Q: The target is an HrcA family transcriptional regulator from the Patescibacteria group, possibly a single domain of it.

Target sequence: MGIDPKLLALLDVVIDNYICKGEPVGSKFLHSLEDIEYAPSTLRKYLNVLEKSGMVYQPYNSSGRIPTVQ

Starting binder: SYLEVKYISRPELGLLAATIRTPNATLNIIAIKKGGRVLLSARIEGEEEVIDEEVPDIAEAYLKVRRLIRKSGKFSSSAFYALAMFFVRFRQQ

A: All structures and binding changes here are computed predictions, not measurements.

Q: Where does I58T/R91V stand relative to the starting binder? I58, in its first helix, grazes target I19. R91, in its second, hydrogen-bonds to the backbone of target Y18 and I19 and lies against both and G22.

A: Behind it in predicted binding. T58 still grazes I19 and V91 still meets Y18 and I19, but the backbone bonds and G22 contact disappear, as does binder R89's bond to target Q70. Valine cannot donate arginine's hydrogen bonds, a plausible cause, though I58T may contribute.

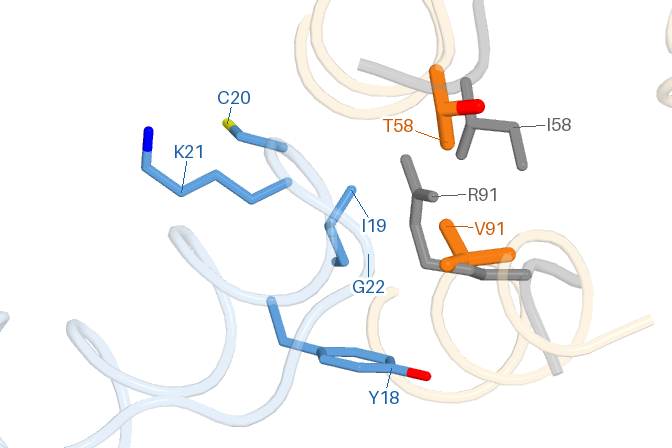
R91V and I58T near target Y18 through G22, with old side chains gray, new ones orange and target residues blue. Here and below, any dashes link polar atoms that lie close in one sampled model; some don't hold up in repeat predictions, and the text doesn't count them.

Q: Is V88E/R91W worth making? Besides R91, it replaces V88, which nestles against target Y18, I19 and P67.

A: Probably not; binding is predicted to fall sharply, and no reliable binding pose emerges. Glutamate would bring a charge into a hydrophobic patch, and tryptophan lacks arginine's flexible, polar tip. Either could be responsible.

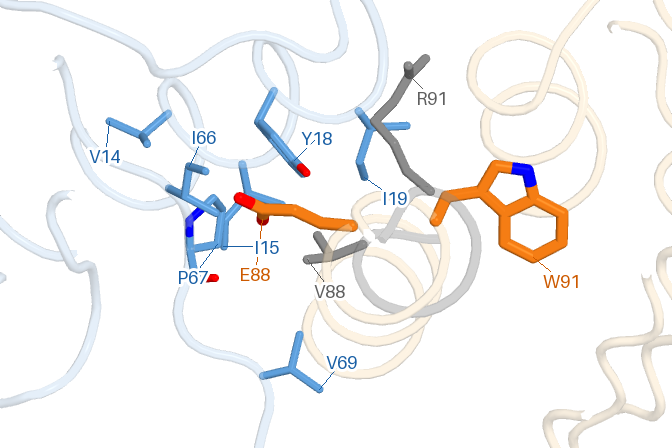
R91W and V88E, laid onto the earlier design's pose, with target I15, Y18, I19 and P67.

Q: How should I30F rank against the starting binder? I30 sits in the third strand and makes no lasting target contact.

A: Above it in predicted binding, so this design becomes the current lead. F30 stays off the target too, so contacts do not explain the gain. A larger hydrophobic side chain might help the binder's own packing.

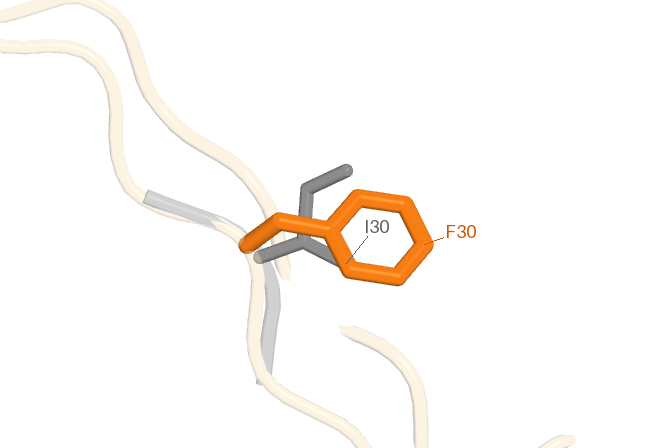
I30F, with no target residue near enough to draw.

Q: Is A84S/F87L bad news for binding? On the second helix, A84 brushes target I15 and I19, while F87 rests on I19.

A: Yes, predicted binding suffers badly. S84 and L87 keep those contacts, and binder R91 even adds a bond to the backbone of target C20, so the cause is unclear. Leucine may cover I19 less well than an aromatic ring, or serine may weaken the helix.

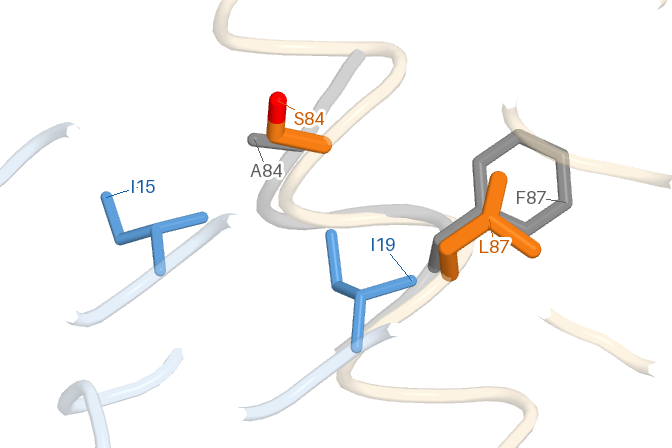
A84S and F87L beside target I15 and I19.

Q: Where does L63Q stand against the current lead? L63 is in the first helix, with no steady hold on the target.

A: Behind it, by prediction. Q63 has no such hold either, so the interface offers no explanation. A polar replacement may disturb packing within the binder.

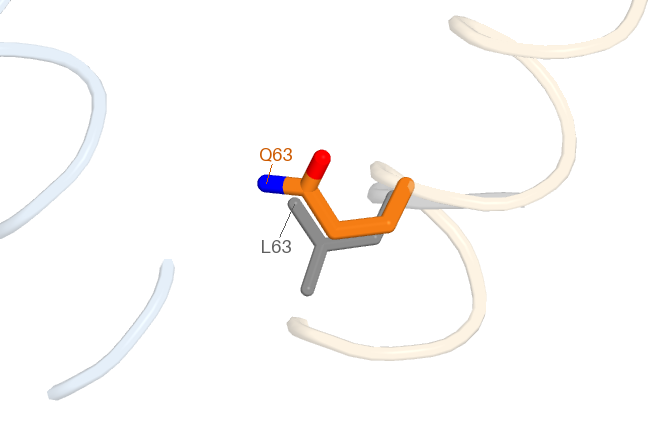
L63Q, with no target residue within drawing range.

Q: What about Y62K/Q92I, is it worth it? Y62, in the first helix, hydrogen-bonds to target D16 and lies against D16 and I19. Q92, in the second, contacts and hydrogen-bonds to target Y18.

A: Probably not; a large loss of binding is predicted, and the binder's placement becomes uncertain. Lysine could pair with D16 but offers no ring to cover I19, while isoleucine's side chain cannot hydrogen-bond. Their effects cannot be separated here.

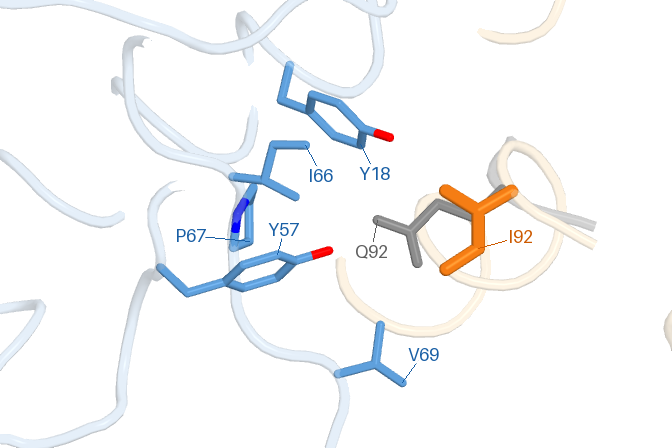
Q92I, laid onto the earlier design's pose, near target Y18, Y57 and V69.

Q: How should A42V/R89E rank? A42, in the fourth strand, is clear of the target. R89, in the second helix, leans on target V69 and hydrogen-bonds to the Q70 backbone.

A: Above the current lead in predicted binding, and both mutations are carried forward. V42 stays clear of the target, while E89 loses the bond and only skims V69. R89's contacts therefore look dispensable, but they do not explain the gain. Valine's preference for strands may help, though neither mutation is tested alone.

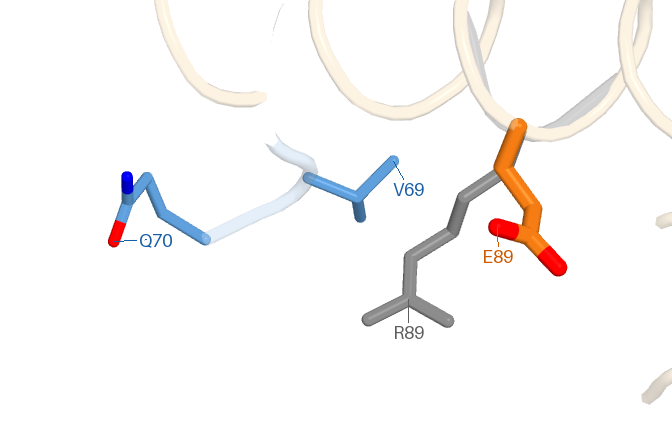
R89E next to target V69 and Q70.

Q: Is Y81W/V88H bad news? Y81, in the second helix, touches target I15 and Q70. V88 sits among target Y18, I19, P67 and V69.

A: Yes, predicted binding drops steeply, with no trustworthy pose. Histidine is larger and more polar than valine and probably fits that hydrophobic site poorly. Tryptophan may also be the wrong shape for position 81.

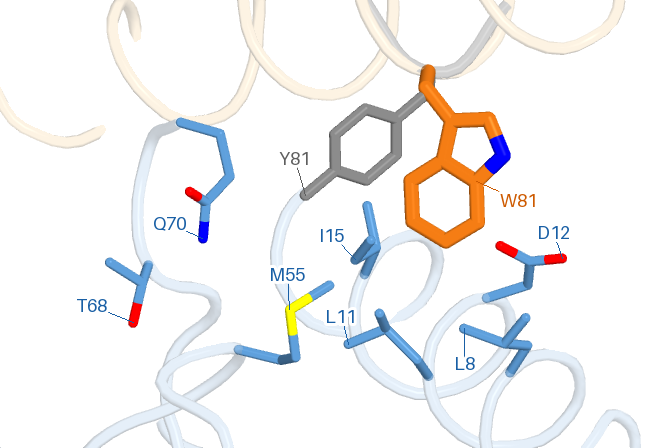
Y81W, laid onto the earlier design's pose, near target D12, I15, M55 and Q70.

Q: Where does M85L/F87I stand? M85, also in the second helix, contacts target I15 and V69, and F87 covers target I19.

A: Far behind the current lead in predicted binding, without a dependable pose. Both replacements are hydrophobic, so shape probably matters: a flexible chain and a flat ring each give way to a branched side chain. F87 has now been replaced in two designs with large losses, but never alone.

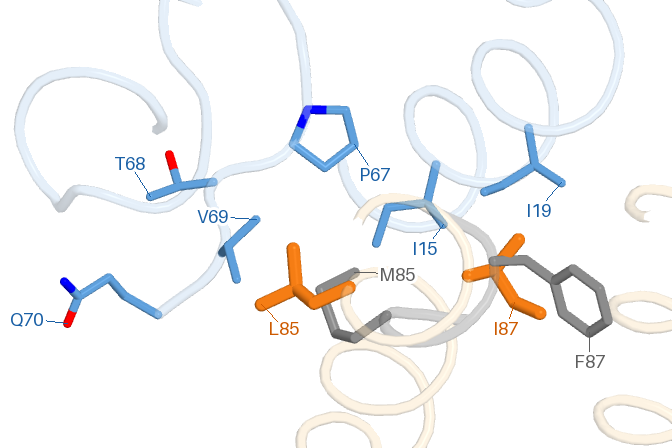
M85L and F87I with target I15, I19, P67 and V69.

Q: Is Y81M/A84M worth trying? Y81 meets target I15 and Q70, and A84 just reaches target I15 and I19.

A: Probably not; binding is predicted to fall. M81 keeps I15 but loses Q70, and M84 settles against target D12 and I15. Losing the tyrosine may cost more than the extra contact returns, especially as methionine cannot complement D12's charge.

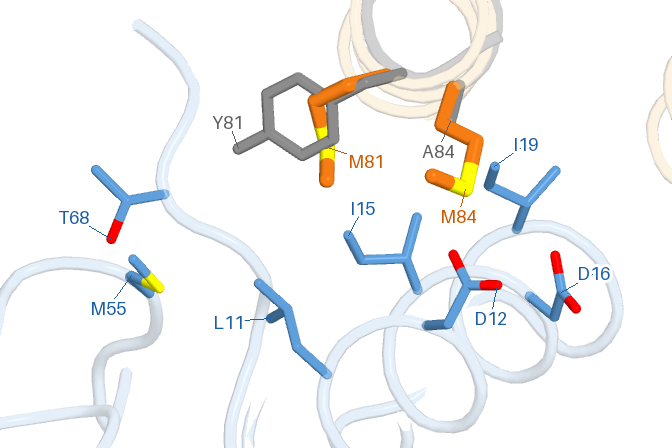
Y81M and A84M near target D12, I15, D16 and I19.

Q: How should A84M/M85W rank? Here A84, with its light touch on target I15 and I19, changes along with M85, which lies on target I15 and V69.

A: Far below the current lead in predicted binding. M84 meets I15, and W85 spreads across I15 and target P67 through Q70. Meanwhile binder Y81 leaves I15 and Q70 to hydrogen-bond with target D12. The added bulk may displace Y81, so broader contact need not mean a better fit.

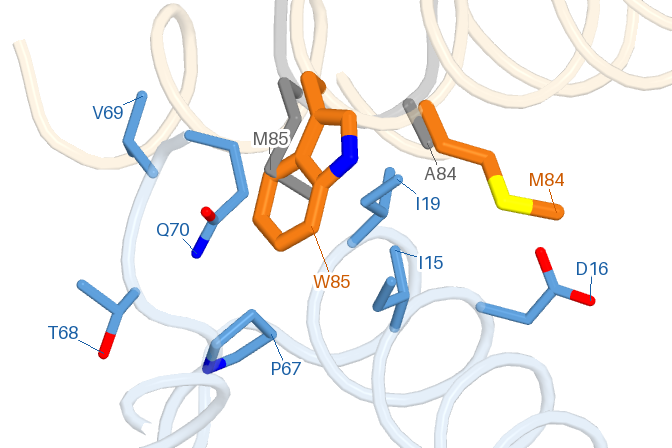
M85W and A84M beside target I15, I19 and P67 through Q70.

Q: Is I58L bad news? I58 makes only glancing contact with target I19.

A: Yes, predicted binding suffers, even though L58 sits more fully against I19. The contacts do not account for that. Since the design with threonine here also falls behind, isoleucine may best suit the binder's local packing.

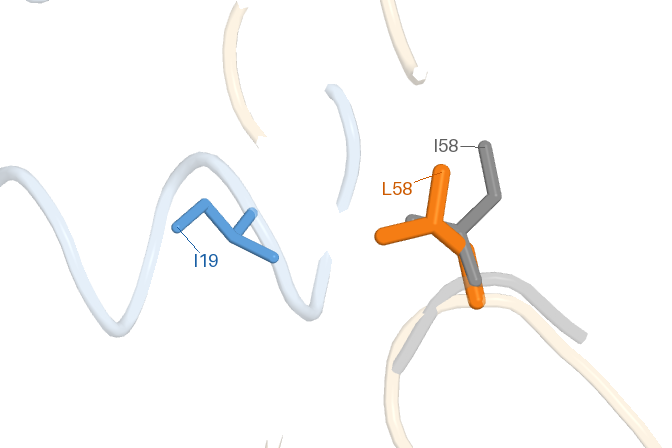
I58L beside target I19.

Q: Where does R91H stand? R91 bonds to the backbone of target Y18 and I19 and lies along those residues and G22.

A: Far behind the current lead by prediction, and the pose is no longer reliable. This mutation isolates position 91. Arginine probably reaches backbone carbonyls at the end of the target's helix, a job for which histidine, valine and tryptophan all seem poorly built.

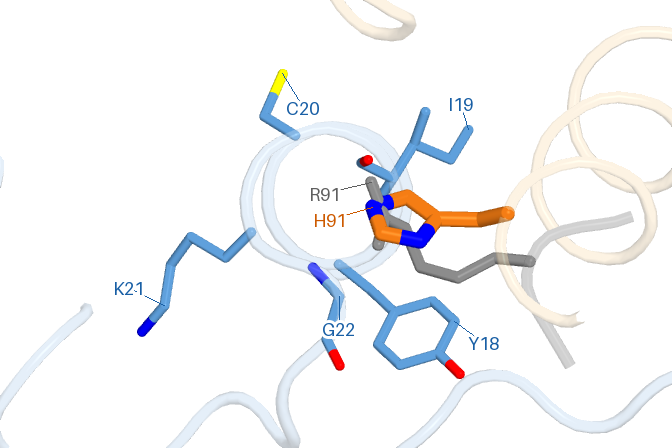
R91H near target Y18 through G22.

Q: Is Y62M/R66E worth it? Y62 hydrogen-bonds to target D16 and covers I19, while R66, one helical turn away, forms a salt bridge with D16.

A: Probably not; binding is predicted to fall a long way, with no well-defined pose. Methionine lacks the hydroxyl, and glutamate would put a negative charge opposite D16. Attraction there likely turns into repulsion.

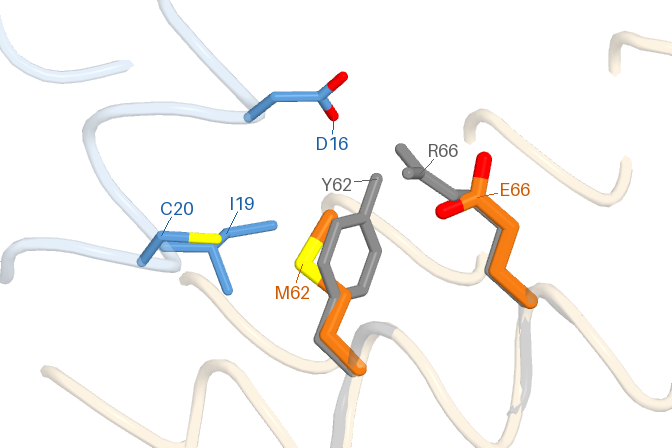
Y62M and R66E, laid onto the earlier design's pose, with target D16, I19 and C20.

Q: How should R66M alone rank, given R66's salt bridge to target D16?

A: Below the current lead in predicted binding. M66 makes no lasting contact with the target, which suggests the charge pairing matters. The loss is smaller than with Y62M/R66E, where charge reversal, removal of the tyrosine or both could add to the cost.

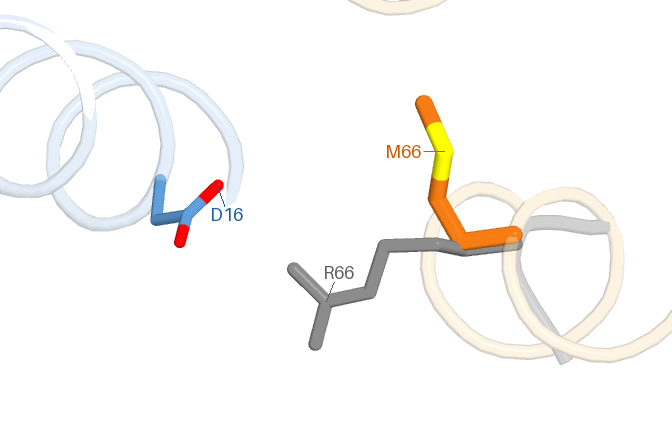
R66M opposite target D16.

Q: Is Q92E bad news? In the current lead, Q92 rests on target Y18 and hydrogen-bonds to target Y57.

A: Yes, predicted binding suffers heavily. E92 still rests on Y18 and hydrogen-bonds to it, but the Y57 bond is gone. The shapes are nearly identical, so the new charge or the missing amide donor is the likely cause. Isoleucine, tried here earlier, also lacks that amide.

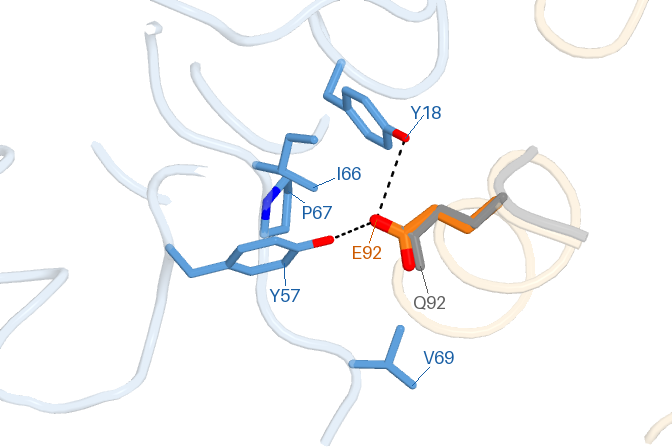
Q92E with target Y18, Y57, I66, P67 and V69.

Q: Where does P11E/A84K stand? P11 lies in a binder loop off the interface, and A84 only brushes target I15 and I19.

A: Ahead in predicted binding, so it becomes the current lead. K84 forms salt bridges with target D12 and D16 and lies against I15, while E11 stays off the target. Lysine can lay its hydrocarbon stem on I15 and offer the aspartates a positive charge, which serine and methionine cannot supply. That is the likelier source of the gain, though P11E may share in it.

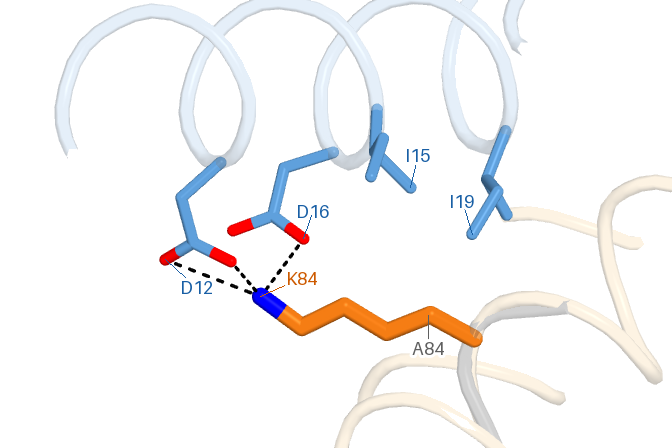
A84K with target D12, I15, D16 and I19.

Q: Is Y81L worth making? Y81 is still against target I15 and Q70.

A: Probably not; weaker binding is predicted. L81 hardly reaches I15 and misses Q70. Binder M85 also loses target I15, and binder V88 loses target V69. Tyrosine's particular shape may help seat the whole helix, consistent with the losses in the designs carrying methionine or tryptophan here.

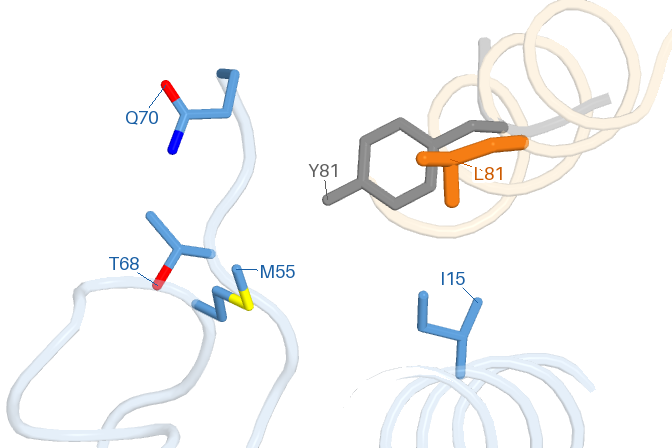
Y81L near target I15, M55, T68 and Q70.

Q: How should E49D rank? E49 is in a binder loop with no steady target contact.

A: About level with the current lead in predicted binding, so it is not kept. D49 also stays off the target, though binder Q92 picks up a hydrogen bond to target Y18. Keeping the same charge away from the interface plausibly changes little.

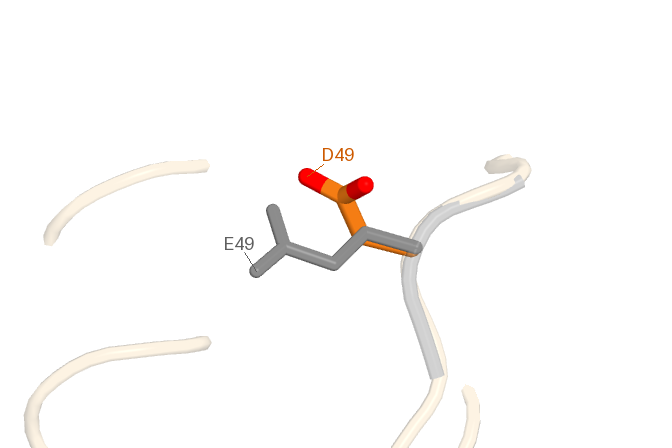
E49D, with no target residue close enough to show.

Q: Which design is best overall?

A: The one carrying P11E/I30F/A42V/A84K/R89E. It is predicted to bind far better than the starting binder, with a confidently modelled interface.

Final binder: SYLEVKYISREELGLLAATIRTPNATLNIFAIKKGGRVLLSVRIEGEEEVIDEEVPDIAEAYLKVRRLIRKSGKFSSSAFYALKMFFVEFRQQ

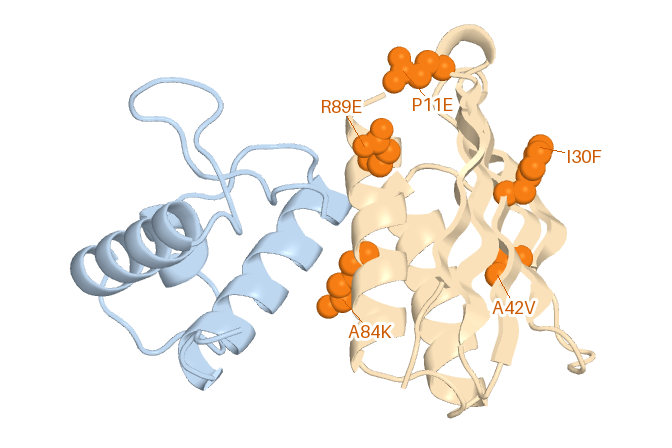
The final complex, with the target pale blue, the binder pale orange and side chains that differ from the start as orange spheres.

Q: What does this target want from a binder?

A: The predictions favor a closely fitted hydrophobic surface with well-placed polar partners around it. The binder's second helix covers target I15, Y18, I19, P67 and V69 using tyrosine at 81, flexible methionine at 85, aromatic phenylalanine at 87 and small, nonpolar valine at 88. Of these, only Y81 is tested alone.

For target D12 and D16, the predictions favor positive charge, from binder K84 and R66, plus Y62, which bonds to D16 while covering I19. They also favor arginine at 91, reaching the target backbone near I19, and neutral glutamine at 92 against target Y18. In the first helix, A59 rests on target C20, and I58 and L63 appear worth keeping despite little or no target contact.

The predictions argue against negative charge at 92 or facing D16, polar side chains at 88, extra bulk at 85, and replacing Y81 or R91. Even swaps between similar hydrophobic residues can lower predicted binding, and added contact counts for little unless shape and charge suit the site.